# Nanobody substitutions at a helix-and-loop surface of Roseobacteraceae DnaK

The nanobody covered a largely helical surface of its target, where hydrophobic and charged side chains lay beside a short loop. The target was annotated as the molecular chaperone DnaK from Roseobacteraceae, and the sequence may represent a single domain. All structures and changes in binding described here were computed, and none was measured.

Target sequence: MGSIRNMNDTRRESYRTLIETRLADLAQEDALGQDAQAVVTLDQQAVGRLSRMDALQAQAMAKAQQSRRTQLSSLLHAALRRLDSNEFGYCDDCGEEIGEKRLMLNPTVTRCISCASG

Starting nanobody: QVQLQESGGGLVQPGGSLRLSCAASGFGIYPNYMSWVRQAPGEGREWVSSILAILDMIWYADSVKGRFTIARDNVKNTLYLLMDSLKSDDTAVYYCAKSLFGSPDGGFTYWGQGTQVTVSS

Structure prediction before any mutation:
Amino acid sequence: MGSIRNMNDTRRESYRTLIETRLADLAQEDALGQDAQAVVTLDQQAVGRLSRMDALQAQAMAKAQQSRRTQLSSLLHAALRRLDSNEFGYCDDCGEEIGEKRLMLNPTVTRCISCASG
Amino acid sequence: QVQLQESGGGLVQPGGSLRLSCAASGFGIYPNYMSWVRQAPGEGREWVSSILAILDMIWYADSVKGRFTIARDNVKNTLYLLMDSLKSDDTAVYYCAKSLFGSPDGGFTYWGQGTQVTVSS
């Protein structure tokens, strides 16, 4: 397991590819989710009141998933910025290295295990 | 379109071995978190093993360490689970999963249909 301070270019590109793949996945899901959100703009007079409540519940779930995708996309873009600025892998709170085992599971984390657990 | 198809399950005696396969299409397995997850009848899903090949990482649940091996074939775009020293507790439907992060715990996870493994004498 290599130190974050001495991460070579190959490993940095591996993290970049991993992050970019995740952004591409989220963009694909975002296109599908926008289609689901558009469905609720149908003429509500043509749909019964109980069917309208089901459609509104589906829209609420789609909007919540869209919000989660936006949040995850923001975290992934921030991780790319940290890769570009040589800040990737350092804790925002204390400045120490984030363990690479933690970064491998989720490369968007910004706090070491000590600071994250309080 | 992301698709995952598991195969290789069956009936096996305790102490036996089995190899599960998961054929992936619509994405490459190399840069993705790929996992095996199992579900016994009437129980919740239990994570078994994961691989993140692009960073050379493999993880196992304690219940299967030393008995199960996760592997892949990039040319066939196929994930494997080699199961040795099988016990009755390993009886479950085994699912292959693609997820955003190392914990395939729900959101944005794609699942296959599963393959049944039954360990009984």
């Amino acid at each position: 397991m290599g130190s974050i301070r001495n991460m070579n270019d190959t490993r940095r590109e591996s993290y970049r590819t991993l992050i970019e793949t995740r952004l591409a996945d989220l963009a694909q899901e975002d296109a599908l989710g926008q289609d689901a959100q558009a469905v609720v703009t149908l003429d509500q007079q043509a749909v019964g009141r109980l069917s309208r409540m089901d459609a509104l519940q589906a829209q609420a779930m789609a909007k919540a998933q869209q919000s989660r995708r936006t949040q995850l996309s923001s975290l992934l873009h921030a991780a790319l910025r940290r890769l570009d600025s040589n800040e990737f892998g350092y804790c925002d709170d204390c400045g120490e290295e984030i363990g690479e085992k933690r970064l491998m599971l989720n490369p968007t984390v910004t706090r070491c295990i000590s600071c994250a657990s309080g | 379109q992301v698709q995952l198809q598991e195969s290789g399950g069956g009936l096996v005696q305790p102490g036996g071995s089995l190899r599960l396969s998961c054929a992936a299409s619509g994405f490459g397995i190399y840069p993705n978190y790929m996992s095996w997850v199992r579900q016994a009848p009437g129980e919740g899903r239990e994570w078994v093993s994961s691989i993140l090949a692009i960073l050379d990482m493999i993880w196992y649940a304690d219940s299967v360490k030393g008995r199960f091996t996760i592997a892949r074939d990039n040319v066939k775009n196929t994930l494997y689970l080699l199961m040795d020293s099988l016990k009755s507790d390993d009886t479950a439907v085994y699912y292959c999963a693609k997820s955003l992060f190392g914990s395939p715990d729900g959101g944005f996870t794609y699942w296959g249909q599963g393959t049944q493994v039954t360990v009984s004498s």

Residues were numbered sequentially along each chain, without an antibody numbering scheme. Each design was built on and compared with the baseline, meaning the best design up to that point.

## The CDR3 edge and the CDR2 patch

In design 1, the predicted consequence of G107D/Y110N was greatly strengthened binding. In CDR3, G107 had only grazed target R68, whereas the carboxylate of D107 formed a salt bridge with it. N110 gave up the hydrogen bond from Y110 to target E29. The pose also shifted, so that binder N32 hydrogen-bonded to target R22, and binder L100 and F101 met target L26 and L72, respectively. The charge pair and the repositioning may both have helped, but neither substitution was tested alone. Both entered the baseline.

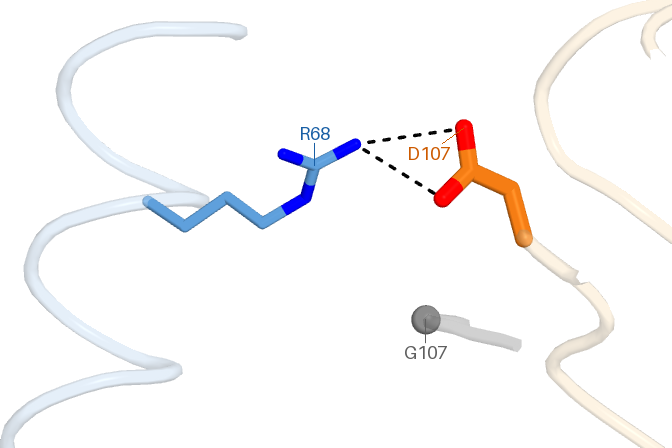
G107D beside target R68, with the old side chain in gray, the new one in orange and target residues in blue. Dashes in these pictures mark polar contacts in a single prediction; some don't hold up in repeat predictions, and the text doesn't count them.

I54H/L55V (design 2) was likely to be highly detrimental to binding relative to the baseline. In CDR2, I54 had rested on target S14 and T17, while L55 had lain against R11, Y15 and M104 and made a backbone hydrogen bond to R11. The variant could not be placed reliably. The shorter valine may have underfilled this patch, or histidine may have fitted poorly beside it.

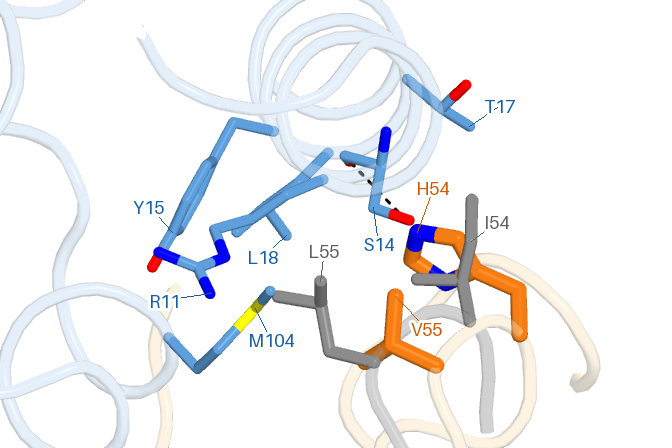
I54H and L55V with target R11, S14, Y15, T17, L18 and M104.

With P31E/L52Y (design 3), the binder was expected to bind far less tightly. P31 in CDR1 had made a backbone hydrogen bond to target R22, and L52 in CDR2 had contacted target L18. No dependable pose emerged, so crowding of that leucine pair by tyrosine, or a poorly placed glutamate charge, remained conjecture.

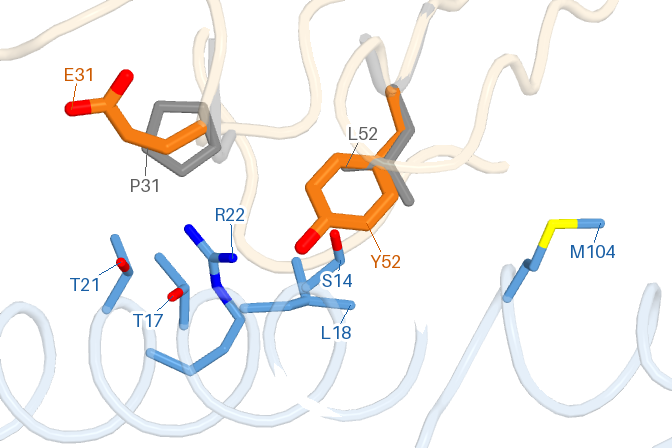
P31E and L52Y overlaid on the earlier pose, near target L18, T21, R22 and M104.

Introducing L55W/D107Q (design 4) was predicted to lower binding sharply. It put a bulky indole where leucine had fitted against target R11, Y15 and M104, and removed the charge paired with target R68. The modelled complex was too uncertain to show which mattered more.

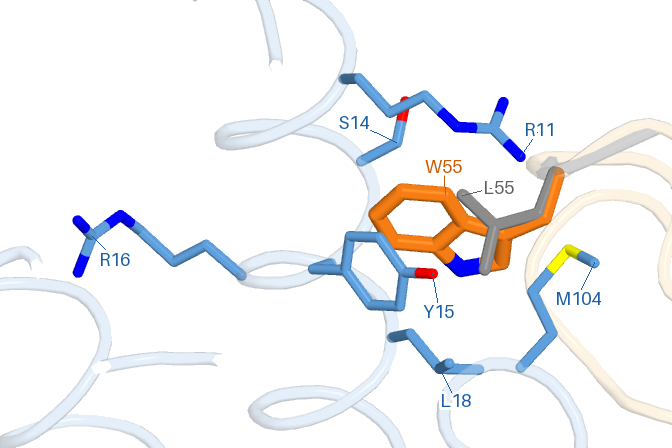
L55W overlaid on the earlier pose, near target R11, S14, Y15, L18 and M104.

## Contacts spanning the target helices and loop

The computed effect of K98D/F101Q (design 5), judged against the baseline, was a large reduction in binding. In CDR3, K98 had formed a salt bridge with target D25, despite lying near the like-charged R22. F101 had covered target L72 and loop residues N106, P107 and T108. The binder adopted a different pose in which neither new residue held a lasting contact, consistent with the loss of both charge complementarity and aromatic packing.

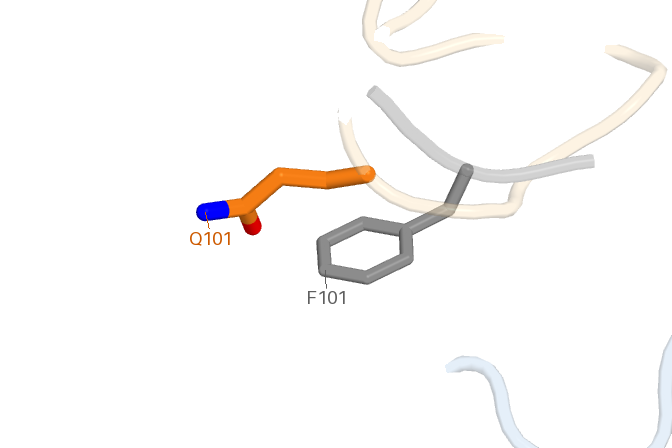
F101Q, with the old binder overlaid on the new pose and no target residue close enough to be drawn.

L55W/D107L (design 6) likely made a much poorer binder than the baseline, and its placement was unresolved. Leucine could not replace the salt bridge to target R68, and tryptophan may again have been too large for the patch at target Y15 and M104. Because both tryptophan variants also lost D107, the two causes could not be separated.

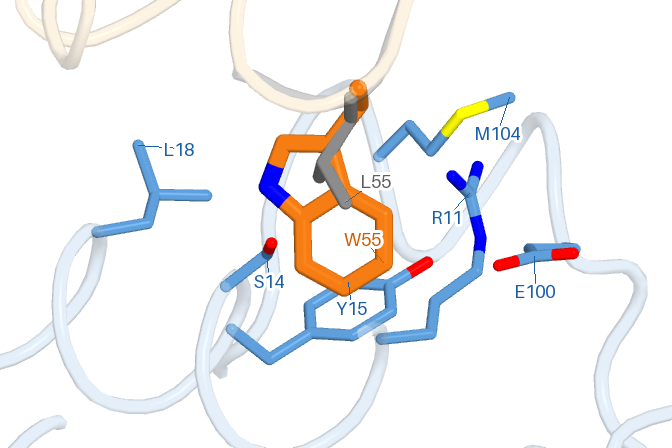
L55W superimposed on the earlier pose, with target R11, Y15, E100 and M104 among its neighbors.

In design 7, P31T/M57Y resulted in stronger predicted binding. T31 kept the backbone hydrogen bond to target R22 and added contact with T21. In CDR2, M57 had touched target M104, whereas Y57 extended across K101, M104 and L105, a surface whose aliphatic carbons plausibly suited a broad ring. Either gain could have contributed, and both substitutions were carried forward.

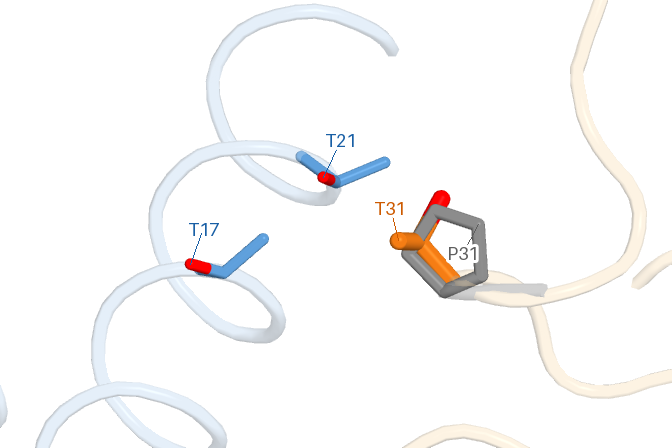
P31T beside target T17 and T21.

Relative to this new baseline, Y33R/I54Q (design 8) was likely to be very harmful to binding. Y33 in CDR1 had lain against target L18, R22 and L105 and hydrogen-bonded to the backbone of M104, while I54 had covered target S14 and T17. No reliable structure was obtained. Arginine may have brought positive charge too close to R22, and both substitutions reduced hydrophobic character.

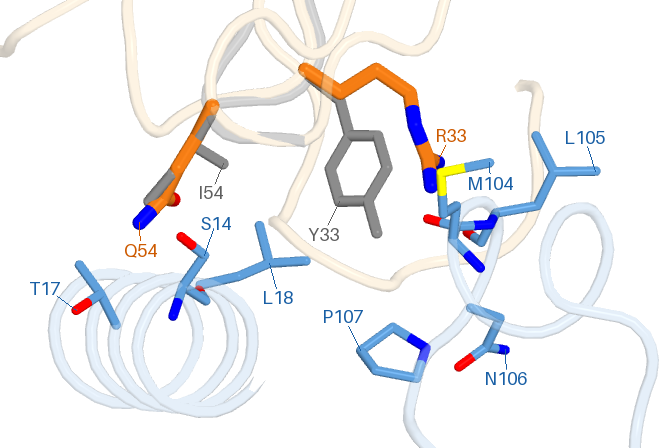
Y33R and I54Q overlaid on the earlier pose, near target S14, T17, L18, M104 and L105.

With L55E/K98R (design 9), much weaker binding was expected. The new contacts could not be established, but glutamate was plausibly a poor replacement for leucine against target Y15 and M104, even with R11 nearby. Arginine retained the charge that had paired K98 with target D25, although its different shape may also have carried a cost.

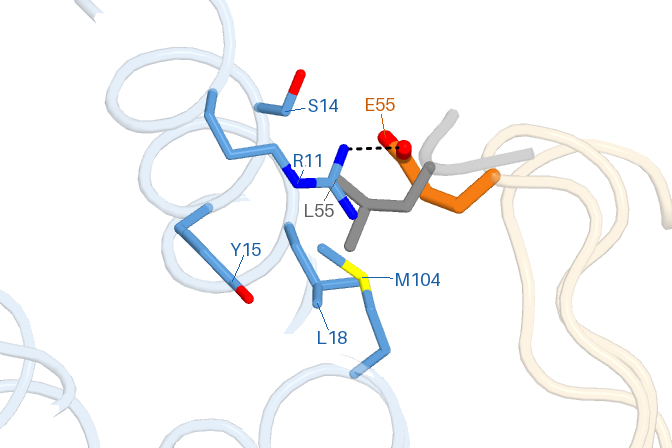
L55E with target R11, S14, Y15, L18 and M104.

## The margins of the CDRs

Introducing I58T/P104G (design 10) was predicted to leave binding essentially intact. Neither position 58 in CDR2 nor position 104 in CDR3 engaged the target consistently before or after substitution, which probably explained the tolerance. The baseline was retained.

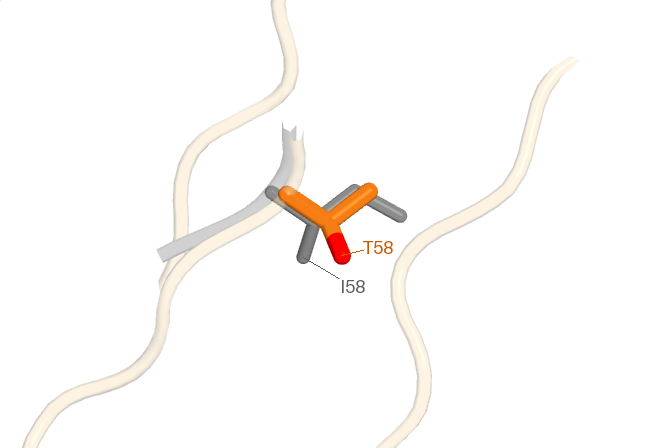
I58T, with no target residue near enough to be drawn.

The modelled effect of G28T/I58T (design 11) on binding was roughly neutral. Threonine added a side chain at position 28 in CDR1 but, like the glycine, made no persistent target contact. Position 58 also stayed uninvolved, and neither substitution was kept.

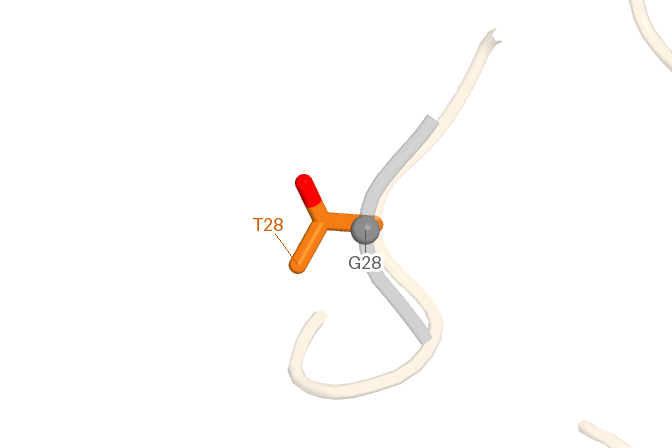
G28T, with no target residue within drawing range.

## Around target L18, R22 and M104

T31K/Y57W (design 12) likely gave a far poorer binder than the baseline. T31 had contacted target T21 and R22, and Y57 had spanned target K101, M104 and L105. The variant had no trustworthy pose. Lysine may have been repelled by R22, or the larger indole may have fitted badly in place of tyrosine.

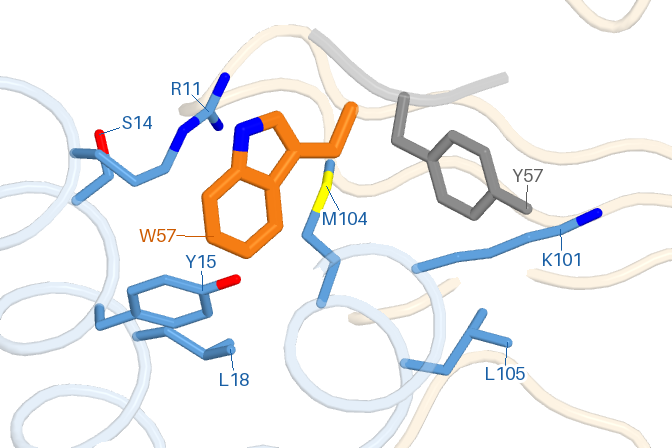
Y57W with target residues including Y15, L18, K101, M104 and L105.

In design 13, the predicted consequence of N32S/I54L was preserved binding. In CDR1, S32 only brushed target R22, to which N32 had hydrogen-bonded. L54 kept the contacts with target S14 and T17 and also reached L18. The loss and gain may have offset each other, or both may have been minor. The baseline was unchanged.

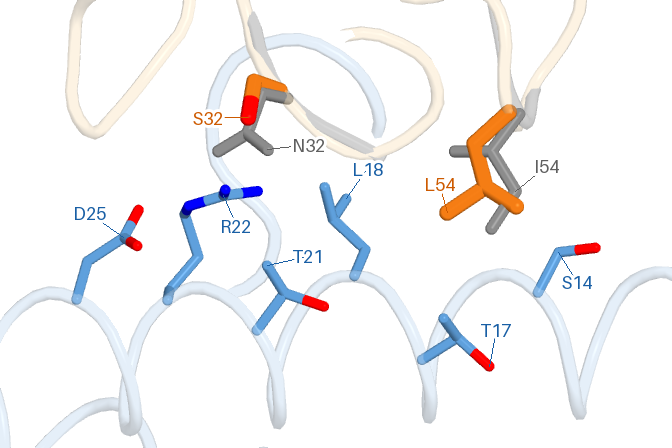
N32S and I54L with target S14, T17, L18, T21, R22 and D25.

L100W/D107Q (design 14) was likely detrimental to binding relative to the baseline. W100 retained the backbone hydrogen bond to target R22 and the contact with L26, and spread onto R22, D25, E29 and L72. However, binder N32 lost its hydrogen bond to R22, and binder Y33 lost its packing against L18 and R22, suggesting that the indole disturbed its neighbors. In this baseline D107 merely skimmed target L72, without the earlier salt bridge, and Q107 made no stable contact.

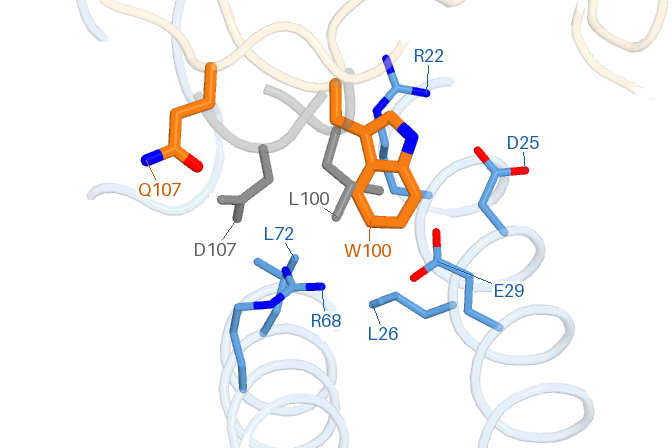
L100W and D107Q with target R22, D25, L26, E29, R68 and L72.

With Y33N/L52Y (design 15), the binder was expected to bind much less tightly. Both original residues had contacted target L18 and M104, with Y33 also reaching R22 and L105. The new arrangement was indeterminate. Asparagine may have left a gap that a ring at position 52 could not fill, or that ring may itself have clashed, as was possible in design 3.

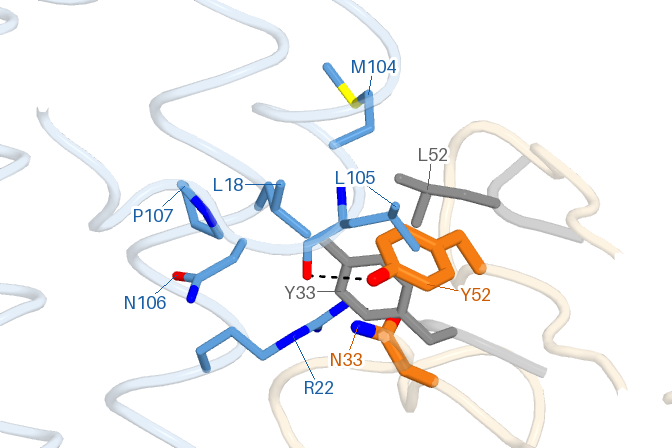
Y33N and L52Y with target L18, R22, M104, L105, N106 and P107.

Introducing N32H/F101T (design 16) lowered predicted binding. H32 lay against target R22 and hydrogen-bonded to both R22 and D25. T101, however, made only glancing contact with target L105, where F101 had covered L72 and N106 through T108. Target R22 also lost its packing with binder Y33 and its backbone hydrogen bond with binder L100. The added polar contact apparently did not compensate.

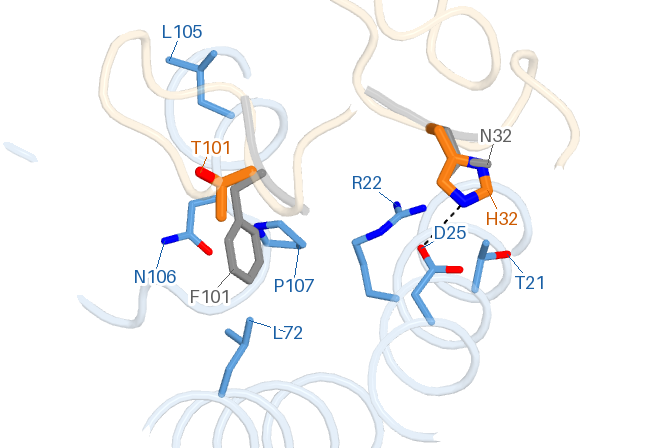
N32H and F101T with target T21, R22, D25, L72, L105, N106 and P107.

Judged against the baseline, the computed effect of N32Y/L55H (design 17) was a large reduction in binding, and no pose could be assigned with confidence. Histidine may have been too polar or wrongly shaped for the site that leucine occupied against target R11, Y15 and M104. Tyrosine may also have crowded target R22, the hydrogen-bond partner of N32.

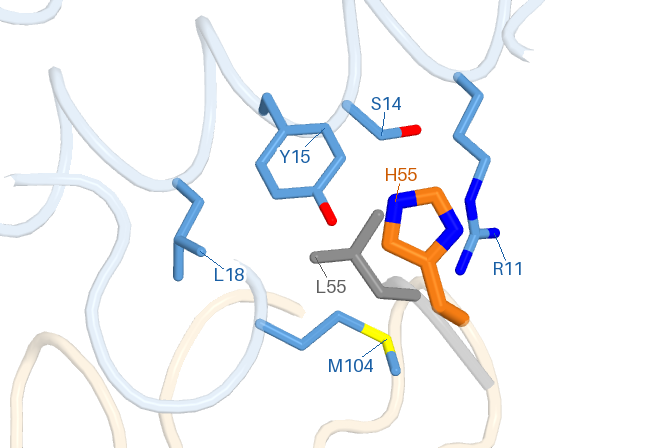
L55H overlaid on the earlier pose, with target R11, S14, Y15, L18 and M104.

## The interface as a whole

Design 7, carrying P31T/M57Y/G107D/Y110N, ranked best overall. Its interface was modelled with confidence, and its predicted binding was far stronger than that of the starting nanobody.

Final sequence: QVQLQESGGGLVQPGGSLRLSCAASGFGIYTNYMSWVRQAPGEGREWVSSILAILDYIWYADSVKGRFTIARDNVKNTLYLLMDSLKSDDTAVYYCAKSLFGSPDGDFTNWGQGTQVTVSS

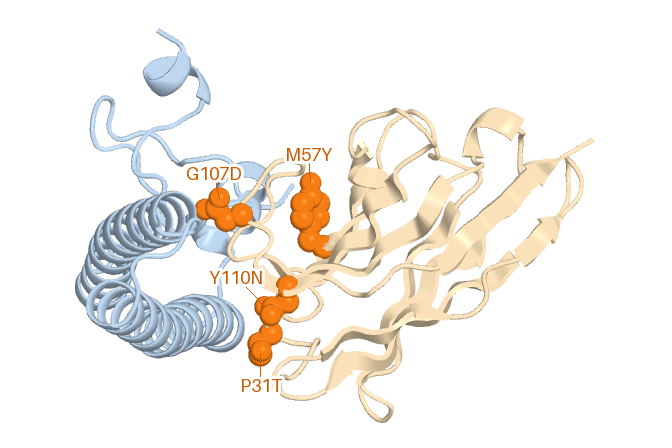
The final complex, with the target in pale blue, the binder in pale orange and side chains that differ from the start as orange spheres.

The predictions favored medium-sized aliphatic side chains at binder positions 52, 54 and 55, against the target helix from R11 to L18 and the nearby M104. They favored aromatic residues at Y33, Y57 and F101, around target M104, L105 and the following loop. Binder W59 and the backbone of G102 also engaged L105 but were never varied. Target R22 was held by hydrogen bonds with binder T31, N32 and L100, and target D25 by the positive charge of K98. The D107/N110 pair was favored too, although neither residue made a firm contact in the final model.

Substitutions were tolerated at binder positions 28, 58 and 104, as was N32S/I54L. The predictions disfavored every design that replaced L55 or K98, removed the ring at 33 or 101, or enlarged L52, Y57 or L100. Because all substitutions came in pairs, these single-position preferences remained inferences. Overall, the predictions favored extending contact only where the existing aromatic packing and the network around target R22 were preserved.